The site on 3-dehydroquinate dehydratase posed a mixed chemical problem: an acidic helix, bearing E28, D29, E32 and E33 beside the nonpolar L35, lay next to a strand offering backbone groups and the rings of F47 and F48. An antibody Fv had to accommodate both. Nothing was tested in an assay, and all structures and effects on binding were a model's predictions.

Target sequence: MDLLLINGPNLNLVGKREPSIYGSQTLEDIQEELLTLANELGANLKFFQSNSEGEMIDCIQNSVGSIDGILINAGAYTHTSIALRDALLGVAIPYVEVHLSNIYSREEFRHKSFLSDKALGLVCGFGANSYQLALEGIVSYLKRV

Starting Fv: VH: QVQLVQSGAEVKKPGSSVKVSCKASGGTEYIKKVSWVRQAPGQGLEWMGWIDTRKGKTNYAQKFQGRVIITADESSNTAYMELNSLKSEDTAVYYCAKTKFSVEEFVSSTPIYYFDIWGQGTMVTVSS VL: DIVLTQTPLSLPVSLGDQASISCRSSQSLLDSNGNTYVHWYLQKPGQSPKLLIYKTSNRASGVPDRFSGSGSGTDFTLKISRVEAEDLGVYFCSQFSETSGFTFGAGTKLELK

In silico complex, binder last:
Amino acid sequence: MDLLLINGPNLNLVGKREPSIYGSQTLEDIQEELLTLANELGANLKFFQSNSEGEMIDCIQNSVGSIDGILINAGAYTHTSIALRDALLGVAIPYVEVHLSNIYSREEFRHKSFLSDKALGLVCGFGANSYQLALEGIVSYLKRV
Amino acid sequence: QVQLVQSGAEVKKPGSSVKVSCKASGGTEYIKKVSWVRQAPGQGLEWMGWIDTRKGKTNYAQKFQGRVIITADESSNTAYMELNSLKSEDTAVYYCAKTKFSVEEFVSSTPIYYFDIWGQGTMVTVSS
Amino acid sequence: DIVLTQTPLSLPVSLGDQASISCRSSQSLLDSNGNTYVHWYLQKPGQSPKLLIYKTSNRASGVPDRFSGSGSGTDFTLKISRVEAEDLGVYFCSQFSETSGFTFGAGTKLELK
Repeated sequence: MDLLLINGPNLNLVGKREPSIYGSQTLEDIQEELLTLANELGANLKFFQSNSEGEMIDCIQNSVGSIDGILINAGAYTHTSIALRDALLGVAIPYVEVHLSNIYSREEFRHKSFLSDKALGLVCGFGANSYQLALEGIVSYLKRV
Repeated sequence: QVQLVQSGAEVKKPGSSVKVSCKASGGTEYIKKVSWVRQAPGQGLEWMGWIDTRKGKTNYAQKFQGRVIITADESSNTAYMELNSLKSEDTAVYYCAKTKFSVEEFVSSTPIYYFDIWGQGTMVTVSS
Repeated sequence: DIVLTQTPLSLPVSLGDQASISCRSSQSLLDSNGNTYVHWYLQKPGQSPKLLIYKTSNRASGVPDRFSGSGSGTDFTLKISRVEAEDLGVYFCSQFSETSGFTFGAGTKLELK
């Protein structure tokens, strides 16, 4: 099965700045651990990161016919982007919403997601492990009849 | 920025062991994966193995399985390579190198590894 | 194991010349997604190796744009558009695979005529 992890704005900076706030694991460190786990689960995991909403939309659209499931951490666009929501609904690929932090313990404007109500699931608050839990969840779902 | 500083040169007898240290200093970056690579006089480069410094997990080149032990002390940001049962053909400069993981976006399902920072090298001479 | 063969082993040049170094692998380095990666290191006299090119064509930080890398499958090339004195030394290509680990070419010595 072919999976895609999409990371939105500023996630290229995780672990490179403010490690006392976001931890010392970089996006590359997270990707390395996820690739190991994906191989153990028998999945091919591909990666994409962009700060551009338009590039994320194009990536989602280009996944039709080649990607079986999406993991998405849309960063701030989680809370603002109807366009990303419409792209995900339009391609109808199963997806899991991911966050490093517990967004419900942060500012009230982060409590609303435009993506979560149609997602297969939501994993937040476990730092880098949120990605691993989400990967296990989507693989388990896709292996069921 | 970050530098890898290795222990000094050593002269050893055949059958003995050597342990070389590699300390990361001069920056705030934690070194997550360290490889050891050796170079015999006038020869090319030969990878010996790596360690994931956080997990302590090692990967050894087949040629060195059973003779090399790579360890790390996370608290001091230091890696070690021990080579046992030394022979004269083990005379070489031993380098530590920061092993960097990367991906190619859209396409990568295979890990990409290379060495972005190298230590200064440690000469180990094995003679009777 | 994957063997990397570099040619030439010695490359005499004059300063300002264009230089080209070949690295050929014994097996295709294409992964299941059609990607291949070779990395290049420069070892100047009396120094440790230093990263020059990573992922076939990307220059490491501080590497001048006169260096370029290209290639795919089994054939990879490093080019220097105008050789300068600081470019002299031994160039190594390298690959990683899960089955062979890291392997290196034997090196190409770039030296003055």

Numbering runs sequentially along each chain; antibody residues are marked VH or VL, and unmarked residues are the target's. Initially, VH K32 and VH K33 in CDR-H1 formed salt bridges with D29 and E32, respectively. CDR-H3 supplied the rest: VH F101, VH P111 and VH Y113 lay against the helix, and VH V103, VH E105 and VH F106 against the strand.

The mutant combining VH K32R and VH F101I was computed to be unfavorable relative to the start. Arginine still touched D29 but lost the salt bridge. The phenylalanine had spanned E28, Q31, E32 and L35, whereas isoleucine reached only the glutamates, although VH V103 moved against Q31 and L35. VH D52 also came near the like-charged E33. Either mutation could have been responsible.

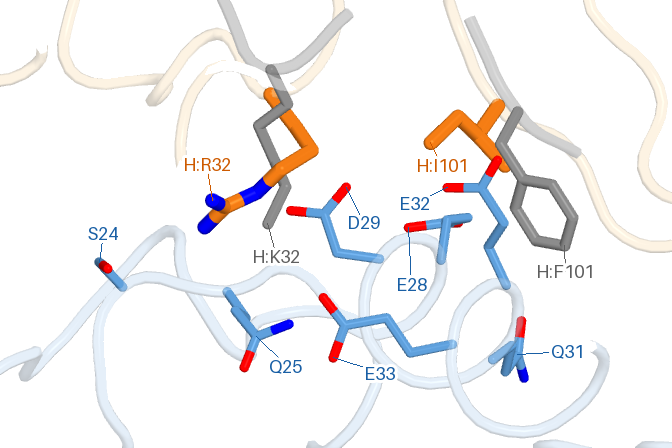
VH K32R and VH F101I near target E28, D29, Q31 and E32, with old side chains gray, new ones orange and target residues blue. The close-ups each come from a single predicted structure, whose polar contacts are dashed; a bond that most other predictions lack is treated as absent in the text.

With VH S109D and VH Y113N, predicted binding was far weaker than at the start, and no reliable pose emerged. The serine had only grazed L35, N44 and L45, while the tyrosine had packed against E32 and hydrogen-bonded to it. Asparagine may have been too short to do the same, and a carboxylate may have suited L35 poorly.

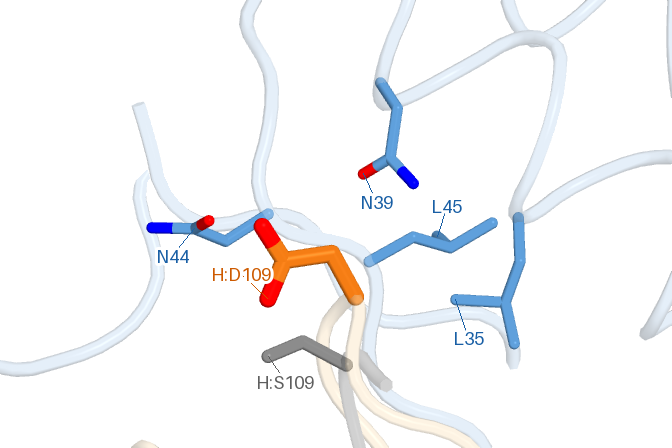
VH S109D beside target L35, N44 and L45.

VH S109A alone was favored by the calculation and became the best design so far. Alanine packed against L35 and F47 and made a backbone-to-backbone hydrogen bond with L45. The pose shifted, and VH K32 traded its D29 salt bridge for bridges to E32 and E33. Removing the hydroxyl probably let the loop settle closer into this nonpolar patch.

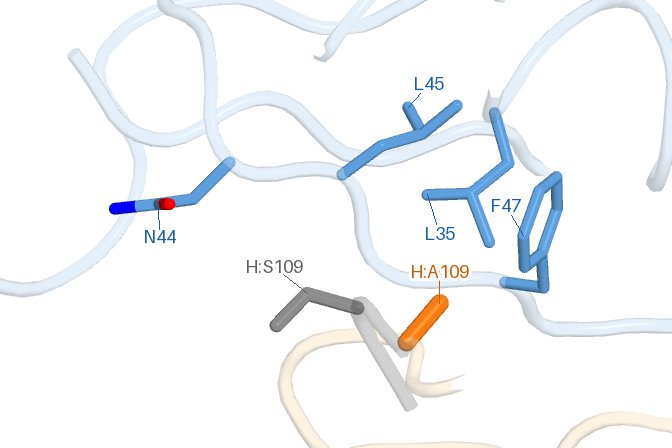
VH S109A with target L35, L45 and F47.

Adding VH K32R and VH V107E left predicted binding about the same, and neither was kept. Arginine held the bridge to E33 but gave up those lysine contacts that involved D29 and E32, while VH Y30 gained contact with S24. At VH 107, glutamate merely brushed L45 and K46, as valine had, forming no salt bridge.

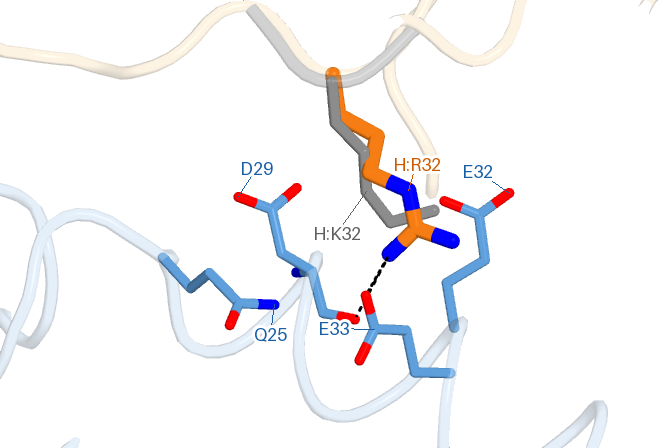
VH K32R facing target D29, E32 and E33.

The pair VH R54K and VL Y37F was superior by the score and joined VH S109A in the best design so far. The contacts did not explain this. The CDR-H2 arginine had packed against Q25 and hydrogen-bonded to it, yet lysine made no lasting contact, and neither ring at VL 37 in CDR-L1 engaged the target.

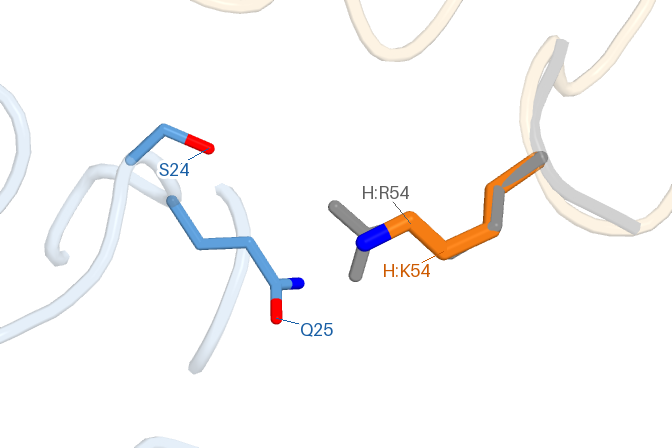
VH R54K near target S24 and Q25.

VH K33Y with VH F101W was strongly disfavored by the calculation, which could not place the complex with confidence. Tyrosine removed the charge that had paired with E32, and tryptophan enlarged a ring already resting on four helix residues. Lost attraction and crowding were both plausible causes.

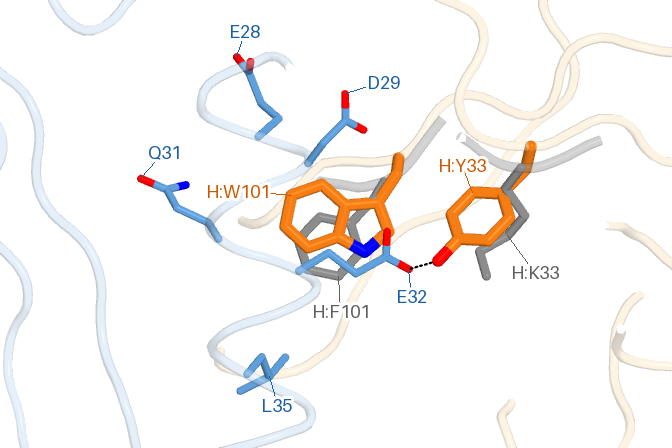
VH K33Y and VH F101W by target E28, Q31, E32 and L35.

Predicted binding fell below that of the best design so far with VH E105Q and VH A109N. The pose moved; glutamine kept the hydrogen bond to the Q49 backbone but exchanged packing on F47 for packing on Q49. Asparagine still touched L35 and bonded to the L45 backbone, but lost F47 and the backbone-to-backbone pairing. Both positions had thus withdrawn from the same ring.

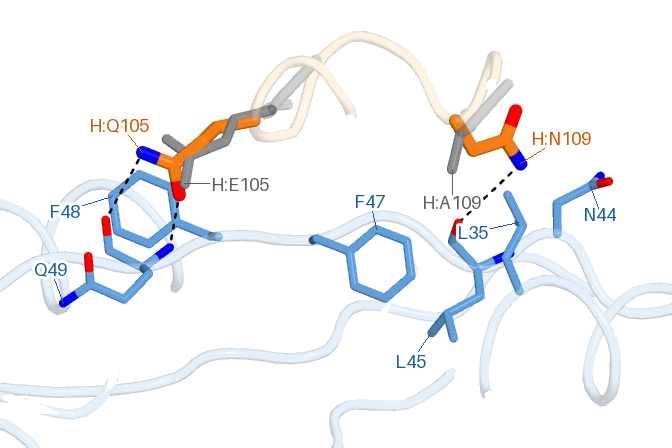
VH E105Q and VH A109N along target L35, L45, F47, F48 and Q49.

Combined instead with VL F96Y, VH A109N was again inferior by the score. Asparagine picked up N44, but once more lost F47 and the main-chain pairing with L45. Since VL 96 in CDR-L3 had no persistent target contact with either ring, the larger, polar amide was the likelier cause, though it was not tested alone.

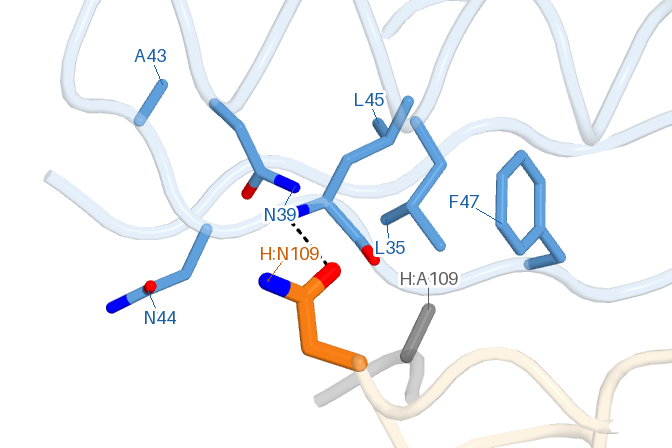
VH A109N among target L35, N44, L45 and F47.

A mutant carrying VH E105Q and VL T36I was computed to be unfavorable. Glutamine again left F47 while holding the Q49 backbone, and the unchanged VH A109 lost its bond to L45. VL 36 had no stable contact before or after. Glutamate may therefore have helped position the loop, despite having no salt bridge to the target.

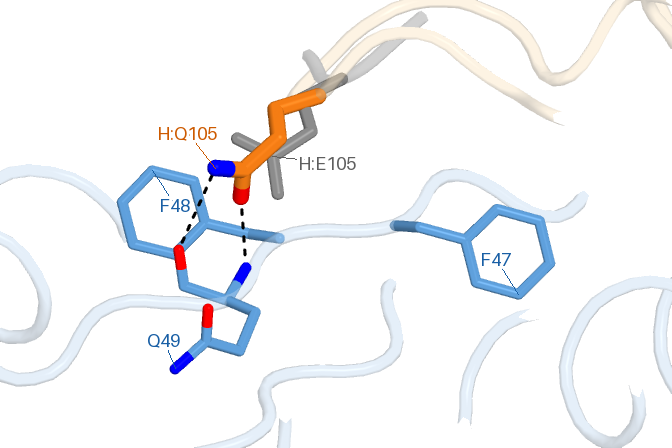
VH E105Q against target F47, F48 and Q49.

The single mutation VH Y113F made predicted binding far weaker and left no trustworthy pose. Phenylalanine retained the ring that had packed on E32 and lacked only the hydroxyl. This pointed to the hydrogen bond with that carboxylate as a key anchor, and could also account for the earlier result with asparagine.

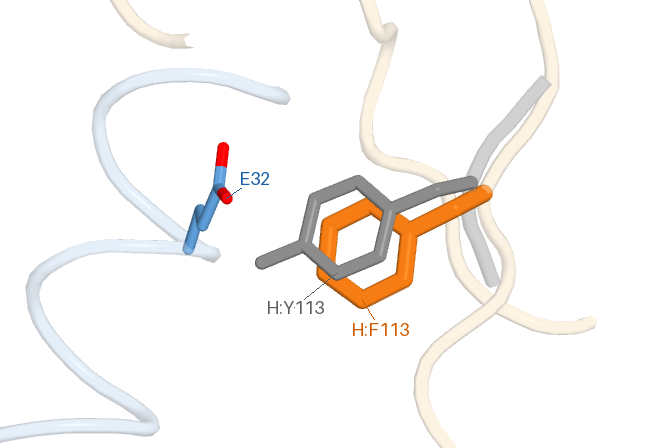
VH Y113F next to target E32.

The calculation heavily disfavored VH D52T with VH F101I, finding no dependable arrangement. Threonine removed a CDR-H2 charge close to E33, which might have been expected to help. Isoleucine had earlier covered less of the helix than phenylalanine, making it a suspect, but the aspartate might also have supported its own loop.

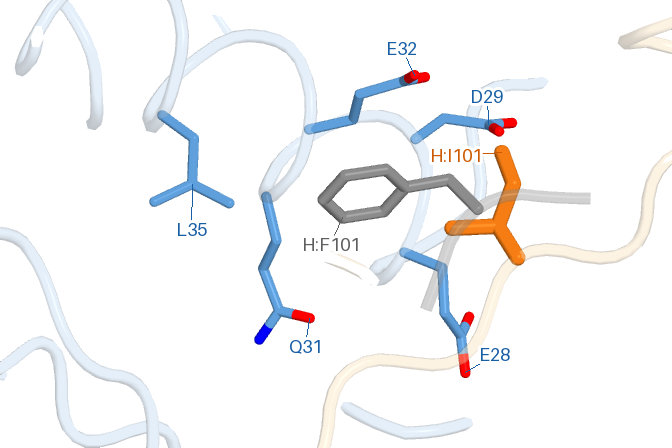
VH F101I near target E28, Q31, E32 and L35.

VH E29D plus VH F101Y was far inferior by the score, also without a credible pose. VH E29 had made no sustained target contact, so suspicion fell on the hydroxyl added to the ring packed against the helix. An indirect effect through CDR-H1 remained possible.

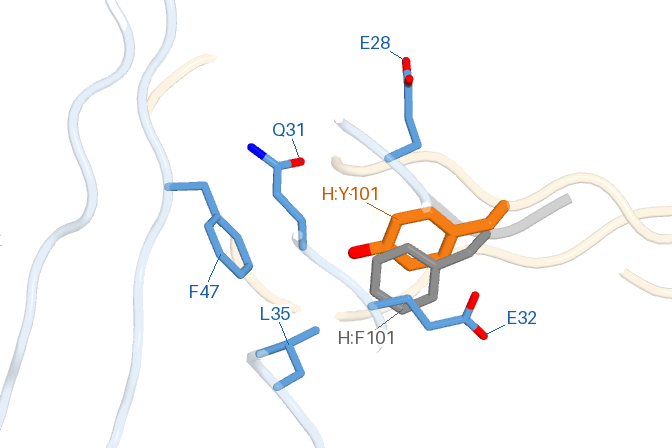
VH F101Y with target E28, Q31, E32, L35 and F47.

For VH V107R and VH P111V, the computed effect was strongly unfavorable. Arginine only skimmed K46, while valine at VH 111 largely lost proline's packing on L35, and the bond between VH A109 and L45 disappeared. Proline restricts the backbone, so replacing it may have loosened the loop; a positive charge near K46 could have added to the cost.

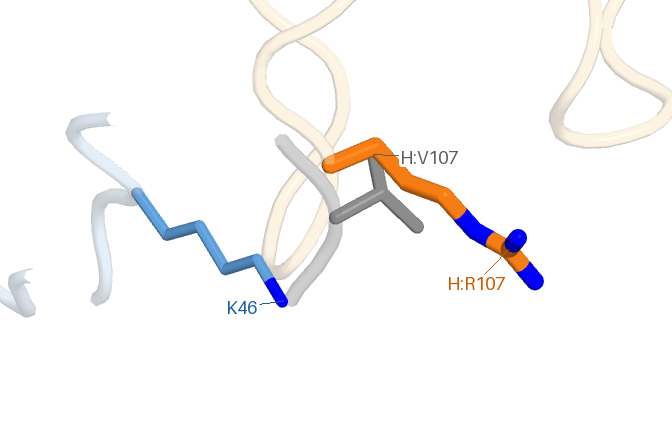
VH V107R beside target K46.

VH F106L together with VH S108D gave stronger predicted binding, and both entered the best design so far. Leucine preserved the backbone hydrogen bond with F47 and the packing on F48, but no longer reached C59. Aspartate packed against N44, which serine had scarcely touched, although it approached the like-charged D2. These mixed changes did not clearly explain the gain or show which mutation produced it.

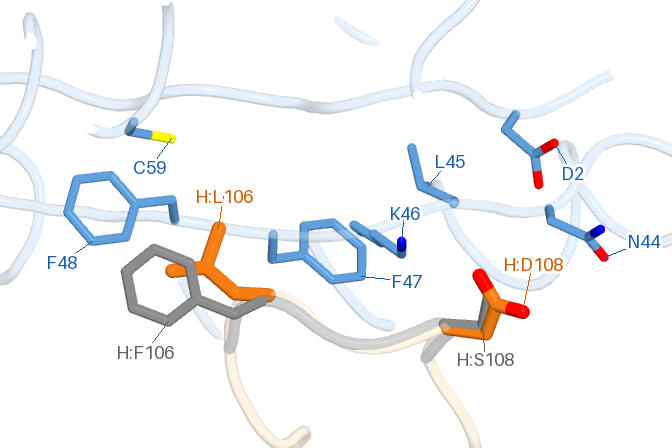
VH F106L and VH S108D with target D2, N44, F47, F48 and C59.

Against that design, VH A109Y with VH Y113S was strongly disfavored, and the pose became uncertain. A bulky ring probably could not fit where alanine had nestled against L35 and F47. Serine also removed the tyrosine anchor on E32, which might have been enough by itself.

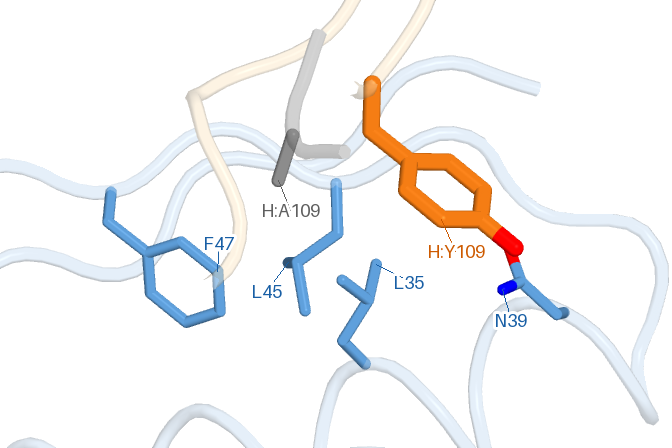
VH A109Y, laid onto the earlier design's pose, near target L35, L45 and F47.

Predicted binding was far weaker with VH K32E and VH L106G. Glutamate gained a hydrogen bond to Q25 but replaced the bridges to E32 and E33 with like-charge approaches to D29 and E33; the salt bridge from VH K55 to E33 also vanished. Glycine kept the backbone bond with F47 but had no side chain to cover F48. Repulsion and lost packing probably both contributed.

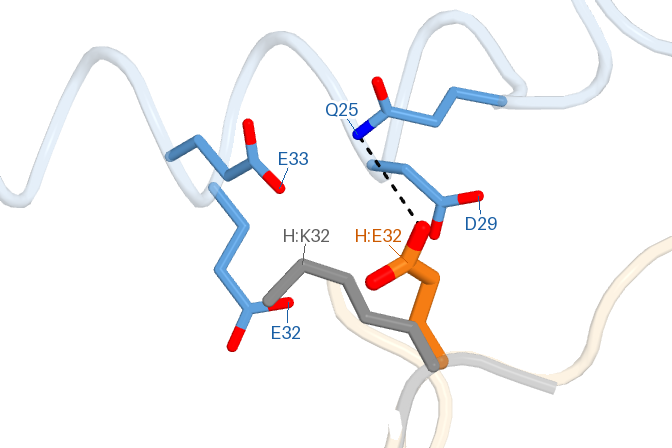
VH K32E facing target Q25, D29, E32 and E33.

The best design overall carried VH R54K, VH F106L, VH S108D, VH S109A and VL Y37F. It was far superior to the start by the score, with a confidently modelled interface.

Final Fv: VH: QVQLVQSGAEVKKPGSSVKVSCKASGGTEYIKKVSWVRQAPGQGLEWMGWIDTKKGKTNYAQKFQGRVIITADESSNTAYMELNSLKSEDTAVYYCAKTKFSVEELVDATPIYYFDIWGQGTMVTVSS VL: DIVLTQTPLSLPVSLGDQASISCRSSQSLLDSNGNTFVHWYLQKPGQSPKLLIYKTSNRASGVPDRFSGSGSGTDFTLKISRVEAEDLGVYFCSQFSETSGFTFGAGTKLELK

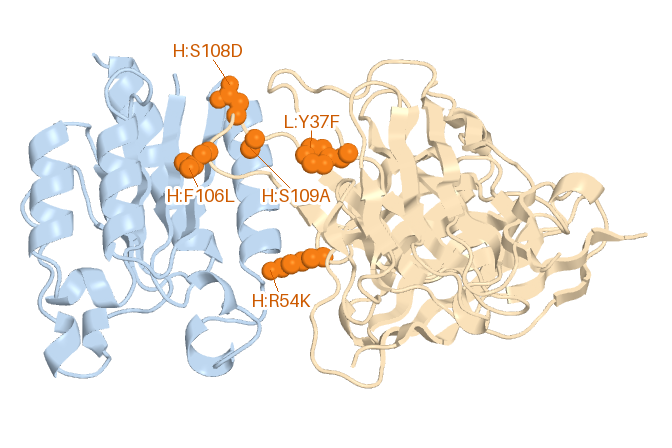
The whole final complex, with the target pale blue, the Fv pale orange and side chains differing from the start as orange spheres.

On the helix, the predictions favored positive charge toward E32 and E33, supplied by lysines at VH 32, 33 and 55, and a tyrosine at VH 113 to hydrogen-bond with E32. Phenylalanine at VH 101 covered the surface from E28 to L35. Along the strand, they favored hydrogen bonds to the backbone of L45, F47 and Q49, with a small nonpolar alanine at VH 109, glutamate at VH 105, a hydrophobic side chain such as leucine at VH 106, and proline retained at VH 111. The clearest thing to avoid was losing the VH Y113 hydroxyl. Evidence from paired mutations also argued against an acid at VH 32, replacing VH K33 or VH F101, larger or polar residues at VH 109, and glycine at VH 106.